User: What surface does this nanobody cover on its target, the probable RNA 3'-terminal phosphate cyclase-like protein of Arabidopsis thaliana?

Target: MVMMKKMKGSQSFRQRLLLSTLSSTPISIDEIRADETIPGLRPHEVNLLRLLEIVTDDAVVDINETGTRLKYKPGTIVGGKNLVHSCSLSRSIGYYLEPLLLLGLFGKKPLSIRLKGITNDPRDASVDTFRSTTLNIIKRFGVPAEDLELKIEARGVAPNGGGEVLLTVPNIKTLSAVHWVEEGMVKKIRGTTFSTRVTSDFEHSMRFAARGIFNNLLPDVHIFQDHRAGAQAGKSPGYGISLAAETTTGCFISADTTVSCERPDETGELDVEKKERSPAEDTGVEVASWLLQEIEKGGVVDSTHQGLLFLLCALSEQDVSKVRVGTLSPYAVETLRNIKEFLGVKFAIKPDPLTGTVILKCTGSGLINLSRKLS

Starting nanobody: EVQLVESGGGLVQPGRSLTLSCAASGFTFSSYAYGWYRQAPGKQRELVAAISGGTTLYADSVKGRFTISRDNAKNSIYLQMNSLRPEDTALYYCARGRKYFVTYFDYWGQGTQVTVSS

The predicted pose of the binder on its target:
């Protein structure tokens, strides 16, 4: 009898599946939203399980009739090319990209997969943030830069999506430990605005407002417009802005948001409370201000990437990684708990009151890709 | 009220050392970046050194000779100047800016004169 790790509740669902799969640890999760009006797994959670069945062999998924109980036996990560997955519209493609990036590294073959759905939504990091920031964080752990790529083929926003991206992830043997404590100074800001099924004037307004904030801080600021039309515009009107700061030591700090008319709630139903679109100028100011706040927190990553950073450290070779971050986000704290639960890796956490930042250290679990196909 | 008060300037001989201090008050010291600038007569103000978030930056003309530091407990910024040369003669300013940015500073002190001559 295989002993399953027993868990309760809906929290950390994405990370529990990710860590279960990477560690080959079967899990049983009970009481998934058991006391809620609409109990059980949400559409995006079920859809993540379907994605896992696409990129692994021999996964076993057992969900009870109400969706309140899941038994998951992870399969072997295979990867492969010519894969296609339609993501649930209750969350964006970004919800799926985070676990998929890590899973793809430890596959038997390199991963090439098309993901269809919502590219830009405020509930998840946008595909622009993944391309500008997230991939660069992963590359610092010894992942070949040329083989890790995200192409935006079409944009889509809530409620109807219609976006498409192509993700390529190399398979590797191990991740390298890192010594990453120097933030550097901001040397340039890059960004992308987008618009779908609305006037491209919204992009101009967002760009102008954001540049107005940055022009007093540094000279090297460039925000690109990405107006999409026809088939590449998806199925719903929307616009948004993604910003990233690059530092002298190669750190990337990012912020983004998207404005749309409607979006599904996590049950797949449209949100009954419609909000008027924010003026595009206000959206540009808000994201620029958010970027500045993330920079001021310090650390080598923004608060939304802290969890990924700690996962990479914990999965890396059995050597010490040392990283500096700003104030730990709730998601980052949850990530540290899940890492200990599945990998047995414990982080030493030392506040640095002189800088207002926190140093984290761990010895990586030493995950080795034993399935990796030798060419 | 934001204040930056420099001290420690003076007349010194070439090859000697001098330490400049900048006392900050009226704001949360750890929330900002700091720099030392200098301006010689008839020249533009130039960055000498900057410090933010554990990162330091130096002008090429002073690298290896000058060291910027800070003491959050004393709300003070220091510039240790070693192996001084006549061309280091200038009015030295302490400046405050946004954390992790070195190009634009929003407050300046009155300056302290450093003169290097035999």

Advisor: It covers the target's Glu183 to Val186 loop and a neighbouring patch around Leu217, Leu292 and Ile295, reaching Leu354 and Thr355. All structures and effects here come from computation, not laboratory measurement. Numbering is sequential along each chain, so every residue named above 118 is the target's. Each mutant builds on the best design so far, the reference.

User: What does T55A+L57I do?

Advisor: In CDR2, Thr55 touches target Gly184 and Met185, hydrogen bonding to the glycine's backbone, while Leu57 has no stable contact. The mutant is predicted to bind slightly better and becomes the reference. Ala55 loses the hydrogen bond, but Ile57 reaches Met185 and binder Arg98 gains Leu292, so added nonpolar contact may compensate.

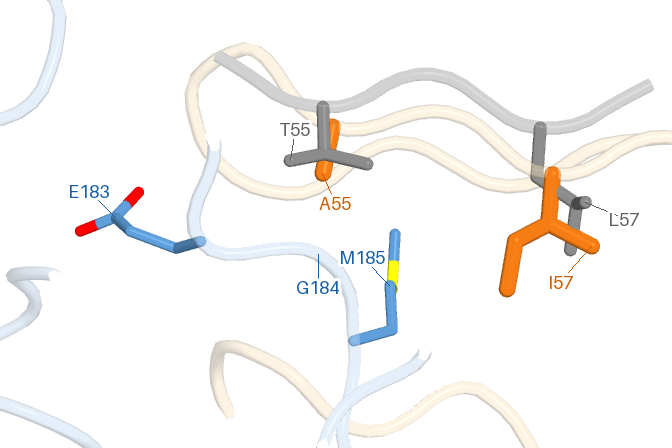
T55A+L57I beside Gly184 and Met185, with old side chains gray, new ones orange and target residues blue. Only one of the repeated predictions is pictured each time, with dashes for its possible hydrogen bonds; only those that persist from model to model count as bonds in the text.

User: And S52A+A55S?

Advisor: Ser52 and Ala55 both lie against target Met185, with Ala55 also on Gly184. Predicted binding is reduced, so the reference stays. The same contacts persist, leaving the decline unexplained.

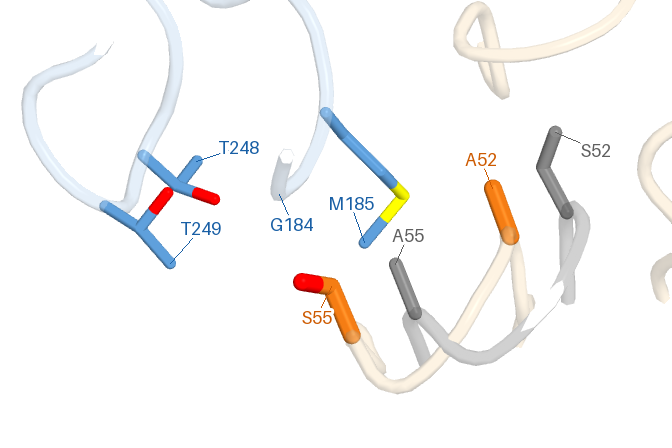
S52A+A55S near target Gly184, Met185 and Thr248.

User: What about A55S+G97D+T103R?

Advisor: Ala55 sits on that same loop. In CDR3, Gly97 has no lasting contact and Thr103 meets target Leu218 and Pro219. This mutant is predicted to bind far worse and is dropped. No reliable pose emerges. Replacing a flexible glycine or adding a long cationic side chain might disrupt CDR3.

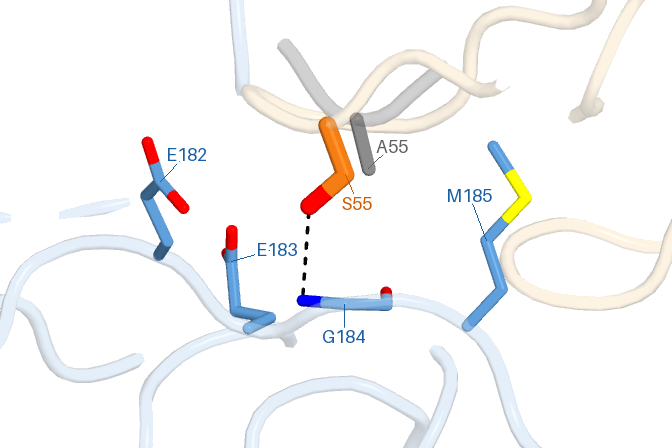
A55S beside target Glu182 to Met185.

User: How does S52T+A55S+F105M+Y107V fare?

Advisor: Ser52 and Ala55 contact target Met185, whereas CDR3's Phe105 and Tyr107 have no regular partner. The combination is expected to enhance affinity and is carried forward. Ser55 leaves Met185 but hydrogen bonds to the Gly184 backbone. Binder Ala50 gains Met185 and Tyr104 gains Pro219, while framework Asn72 loses its bond to Leu354. The serine hydroxyl may help, though no mutation can be credited alone.

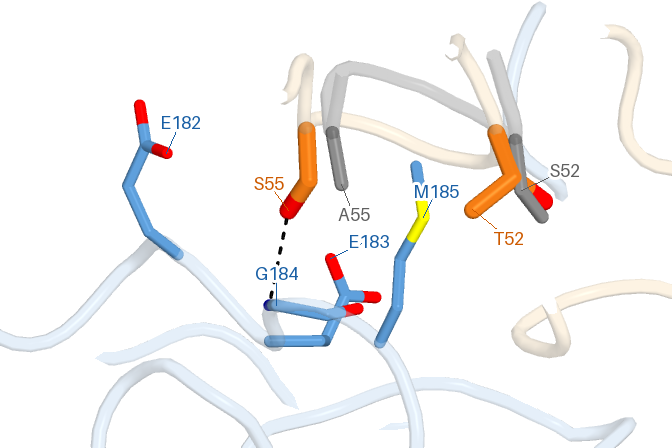
S52T+A55S beside target Glu183, Gly184 and Met185.

User: What happens with I57V+K99R+F101Q?

Advisor: Ile57 touches target Met185, Lys99 bonds to the Thr355 backbone, and Phe101 nestles among Val186, Leu217, Leu292 and Ile295. The mutant is predicted to be strongly deleterious and is discarded. It cannot be placed with confidence. Polar glutamine plausibly suits that hydrophobic patch poorly, although the other mutations may contribute.

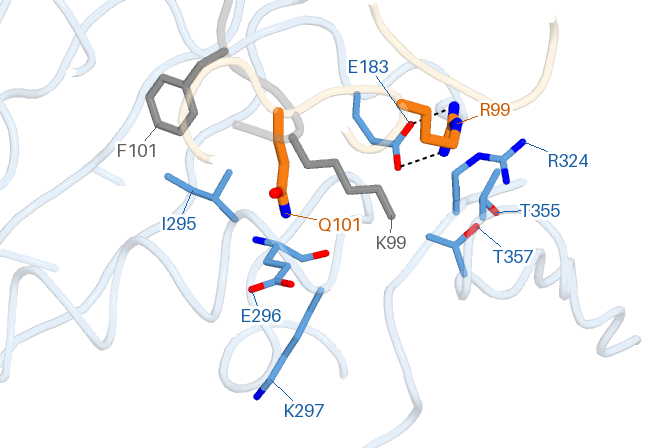
K99R+F101Q near target Ile295, Glu296 and Thr355.

User: And I57S+R98I+F101W?

Advisor: Ile57 rests on target Met185, and Arg98 shares Leu217 and Leu292 with Phe101. Predicted binding is greatly reduced, and the reference stands. Again there is no trustworthy pose. Tryptophan may be too bulky, or the shorter residues at 57 and 98 may sacrifice packing.

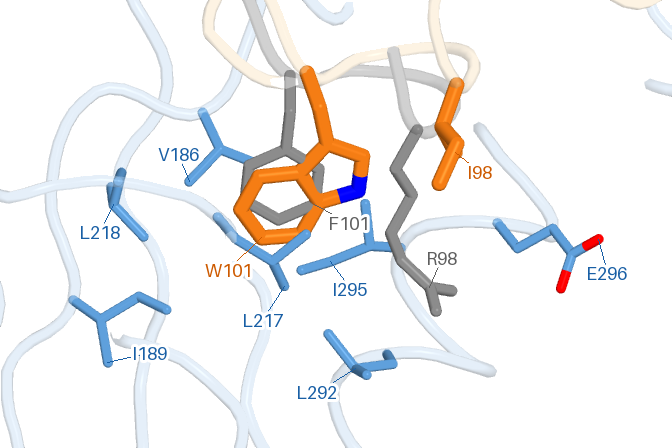
R98I+F101W among target Val186, Leu217, Leu292 and Ile295.

User: What does S30N+T52S+M105L do?

Advisor: Of these, only Thr52 consistently touches the target, at Met185. The mutant is predicted to bind better and becomes the reference. Ser52 keeps that contact, CDR1's Asn30 and CDR3's Leu105 make no steady ones, and binder Lys99 loses its bond to Thr355. These contacts do not account for the gain.

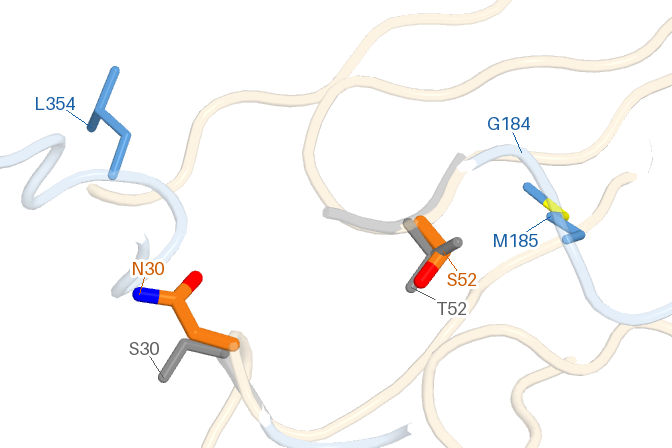
S30N+T52S with target Gly184, Met185 and Leu354.

User: What about R98F+T103V?

Advisor: Arg98 lies against target Leu217 and Leu292, while Thr103 bonds to the Leu217 backbone and touches Pro219. The pair is expected to reduce affinity sharply and is not kept. Both replacements retain the packing, but valine cannot make the hydrogen bond, and binder Tyr104 loses Asn215, Leu218 and Pro219. New contacts with Leu354 and Glu296 apparently fail to offset this loosening.

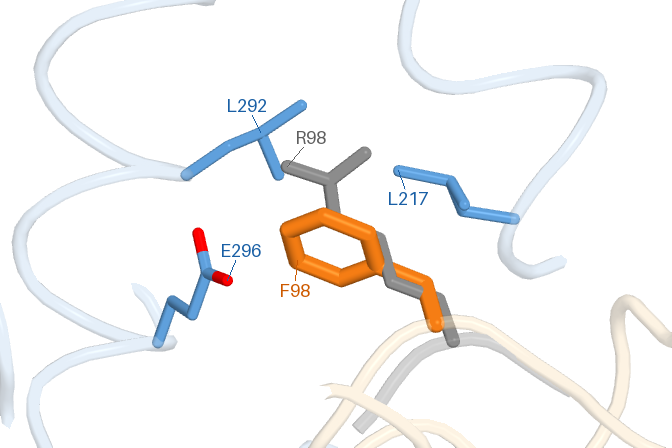
R98F beside target Leu217, Leu292 and Glu296.

User: How does I51A+Y104L fare?

Advisor: Ile51 only grazes target Met185, whereas Tyr104 spans Asn215 through Pro219. The mutant is predicted to bind worse, leaving the reference in place. Ala51 still brushes Met185, but Leu104 holds no stable contact and binder Arg98 loses Leu292. The broad aromatic ring probably covers a stretch that leucine cannot.

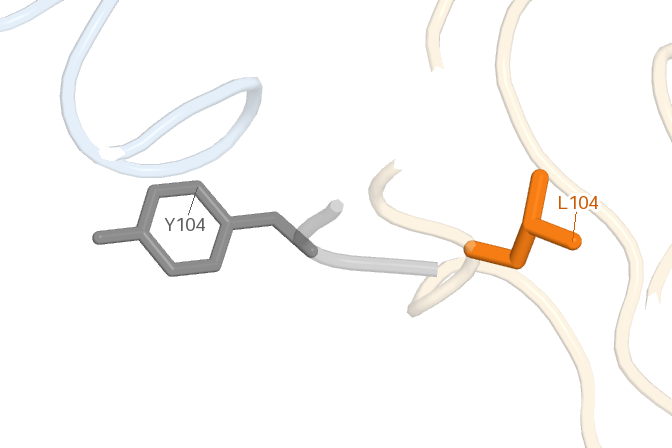
Y104L, with the old binder overlaid on the new pose.

User: And T103N+L105M?

Advisor: Thr103 engages target Leu217 and Pro219, and Leu105 has no consistent partner. Predicted binding is slightly improved, so both mutations are kept. Asn103 gives up the Leu217 hydrogen bond but touches Leu218 and Pro219, and binder Lys99 regains its bond to Thr355. CDR3 may settle a little more favorably.

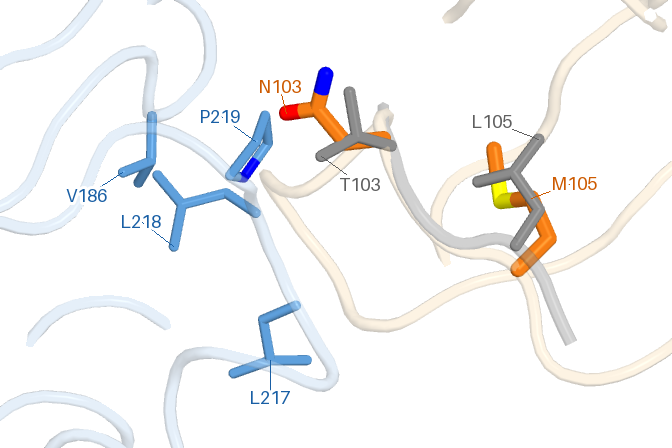
T103N+L105M near target Leu217, Leu218 and Pro219.

User: What does Y34M do?

Advisor: Tyr34, in CDR1, makes no sustained target contact. The mutation is predicted to be slightly beneficial and joins the reference. Met34 makes none either, suggesting an indirect effect, perhaps on how the nanobody supports its loops.

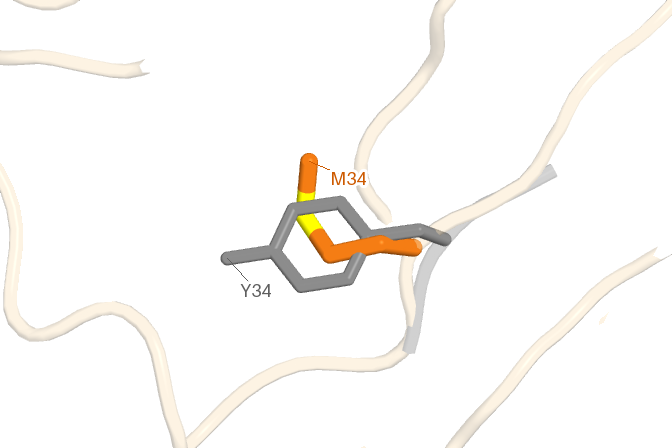
Y34M, with no target residue near enough to show.

User: What about N30S?

Advisor: Asn30 just brushes target Leu354. Predicted binding is essentially unchanged, and the reference keeps asparagine. Ser30 has no stable contact, so that glancing touch seems to matter little.

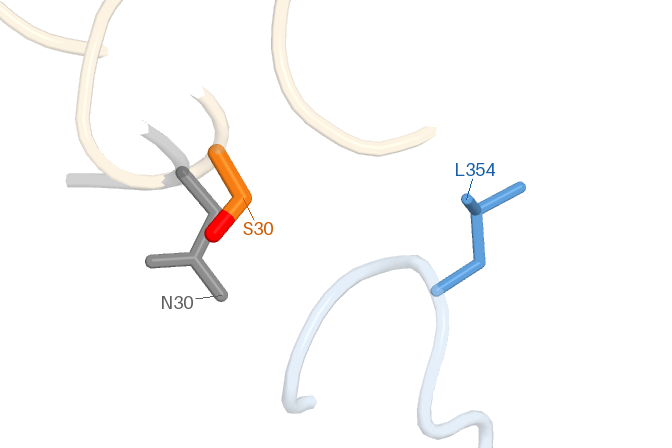
N30S near target Leu354.

User: And I57V alone?

Advisor: Ile57 leans on target Met185. This mutation is expected to reduce affinity, so isoleucine stays. Valine, one carbon smaller, loses the contact, suggesting that this position needs enough nonpolar reach to meet the methionine.

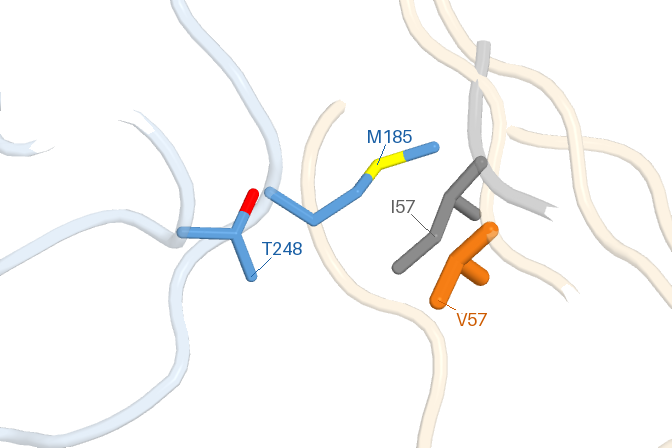
I57V near target Met185 and Thr248.

User: What happens with N103D?

Advisor: Asn103 sits against target Leu218 and Pro219. The mutation is predicted to be neutral and is not adopted. Similarly shaped aspartate keeps both contacts, and binder Ser55 gains a hydrogen bond to Glu182. The negative charge appears tolerated.

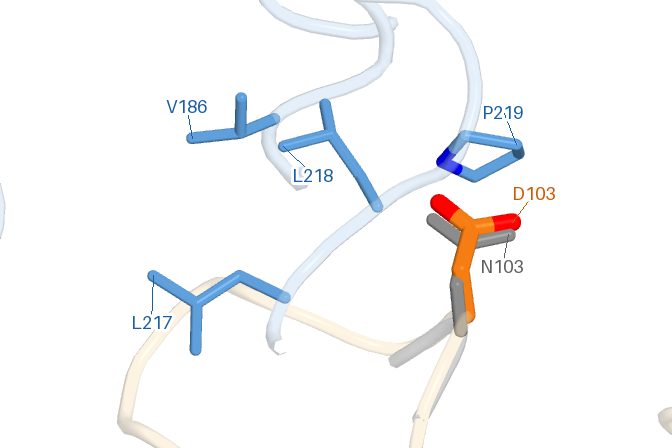
N103D beside target Leu217, Leu218 and Pro219.

User: And M34L+N103D?

Advisor: Met34 lacks a steady partner, while Asn103 touches target Leu218 and Pro219. This mutant is predicted to bind better and becomes the reference. Neither position changes its contacts. Since N103D alone is neutral, Leu34 probably supplies the gain, by itself or together with aspartate, perhaps through packing within the nanobody.

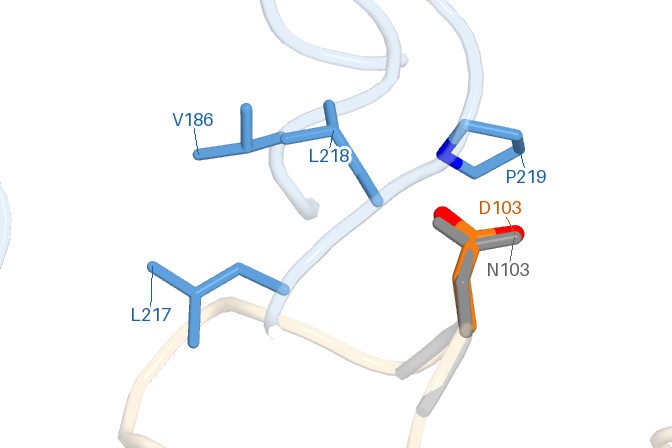
N103D with target Val186 and Leu217 to Pro219.

User: Which design is best overall?

Advisor: That mutant is, and it is predicted to bind far better than the start.

Final nanobody: EVQLVESGGGLVQPGRSLTLSCAASGFTFNSYALGWYRQAPGKQRELVAAISGGSTIYADSVKGRFTISRDNAKNSIYLQMNSLRPEDTALYYCARGRKYFVDYMDVWGQGTQVTVSS

It carries S30N+Y34L+T55S+L57I+T103D+F105M+Y107V. In its confidently modelled interface, Ser55 hydrogen bonds to target Glu183 and Gly184, Asn30 bonds to the Leu354 backbone, and Ile57 touches Met185 and Thr248.

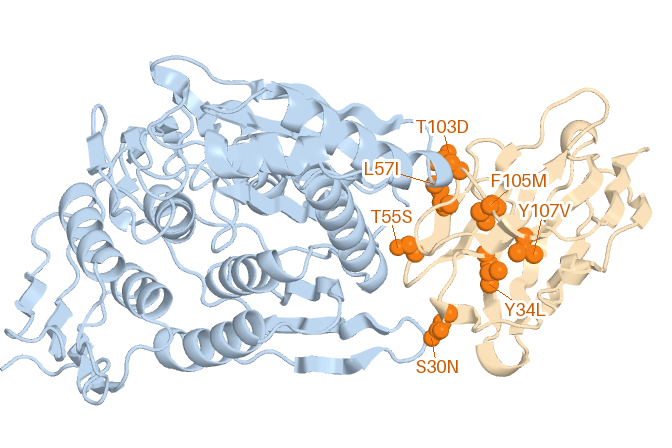
The final complex, with the target pale blue, the binder pale orange and side chains that differ from the start as orange spheres.

User: What does this target want from a binder?

Advisor: The predictions favor an aromatic CDR3. Binder Phe101 covers the hydrophobic patch, flanked by Arg98, and Tyr104 lies along target Asn215 to Pro219. Tyr100, never mutated, hydrogen bonds to Glu183 and pairs backbones with Val186. Around target Gly184 and Met185, they favor isoleucine at binder position 57 and, less certainly, small hydroxyl side chains at 52 and 55. Compact asparagine or aspartate suits 103, and leucine suits 34, away from the contact surface.

They argue against shortening Ile57. They also disfavor replacing Arg98, Phe101 or Tyr104, or placing aspartate at 97 or arginine or valine at 103, though those warnings rest on combined mutations.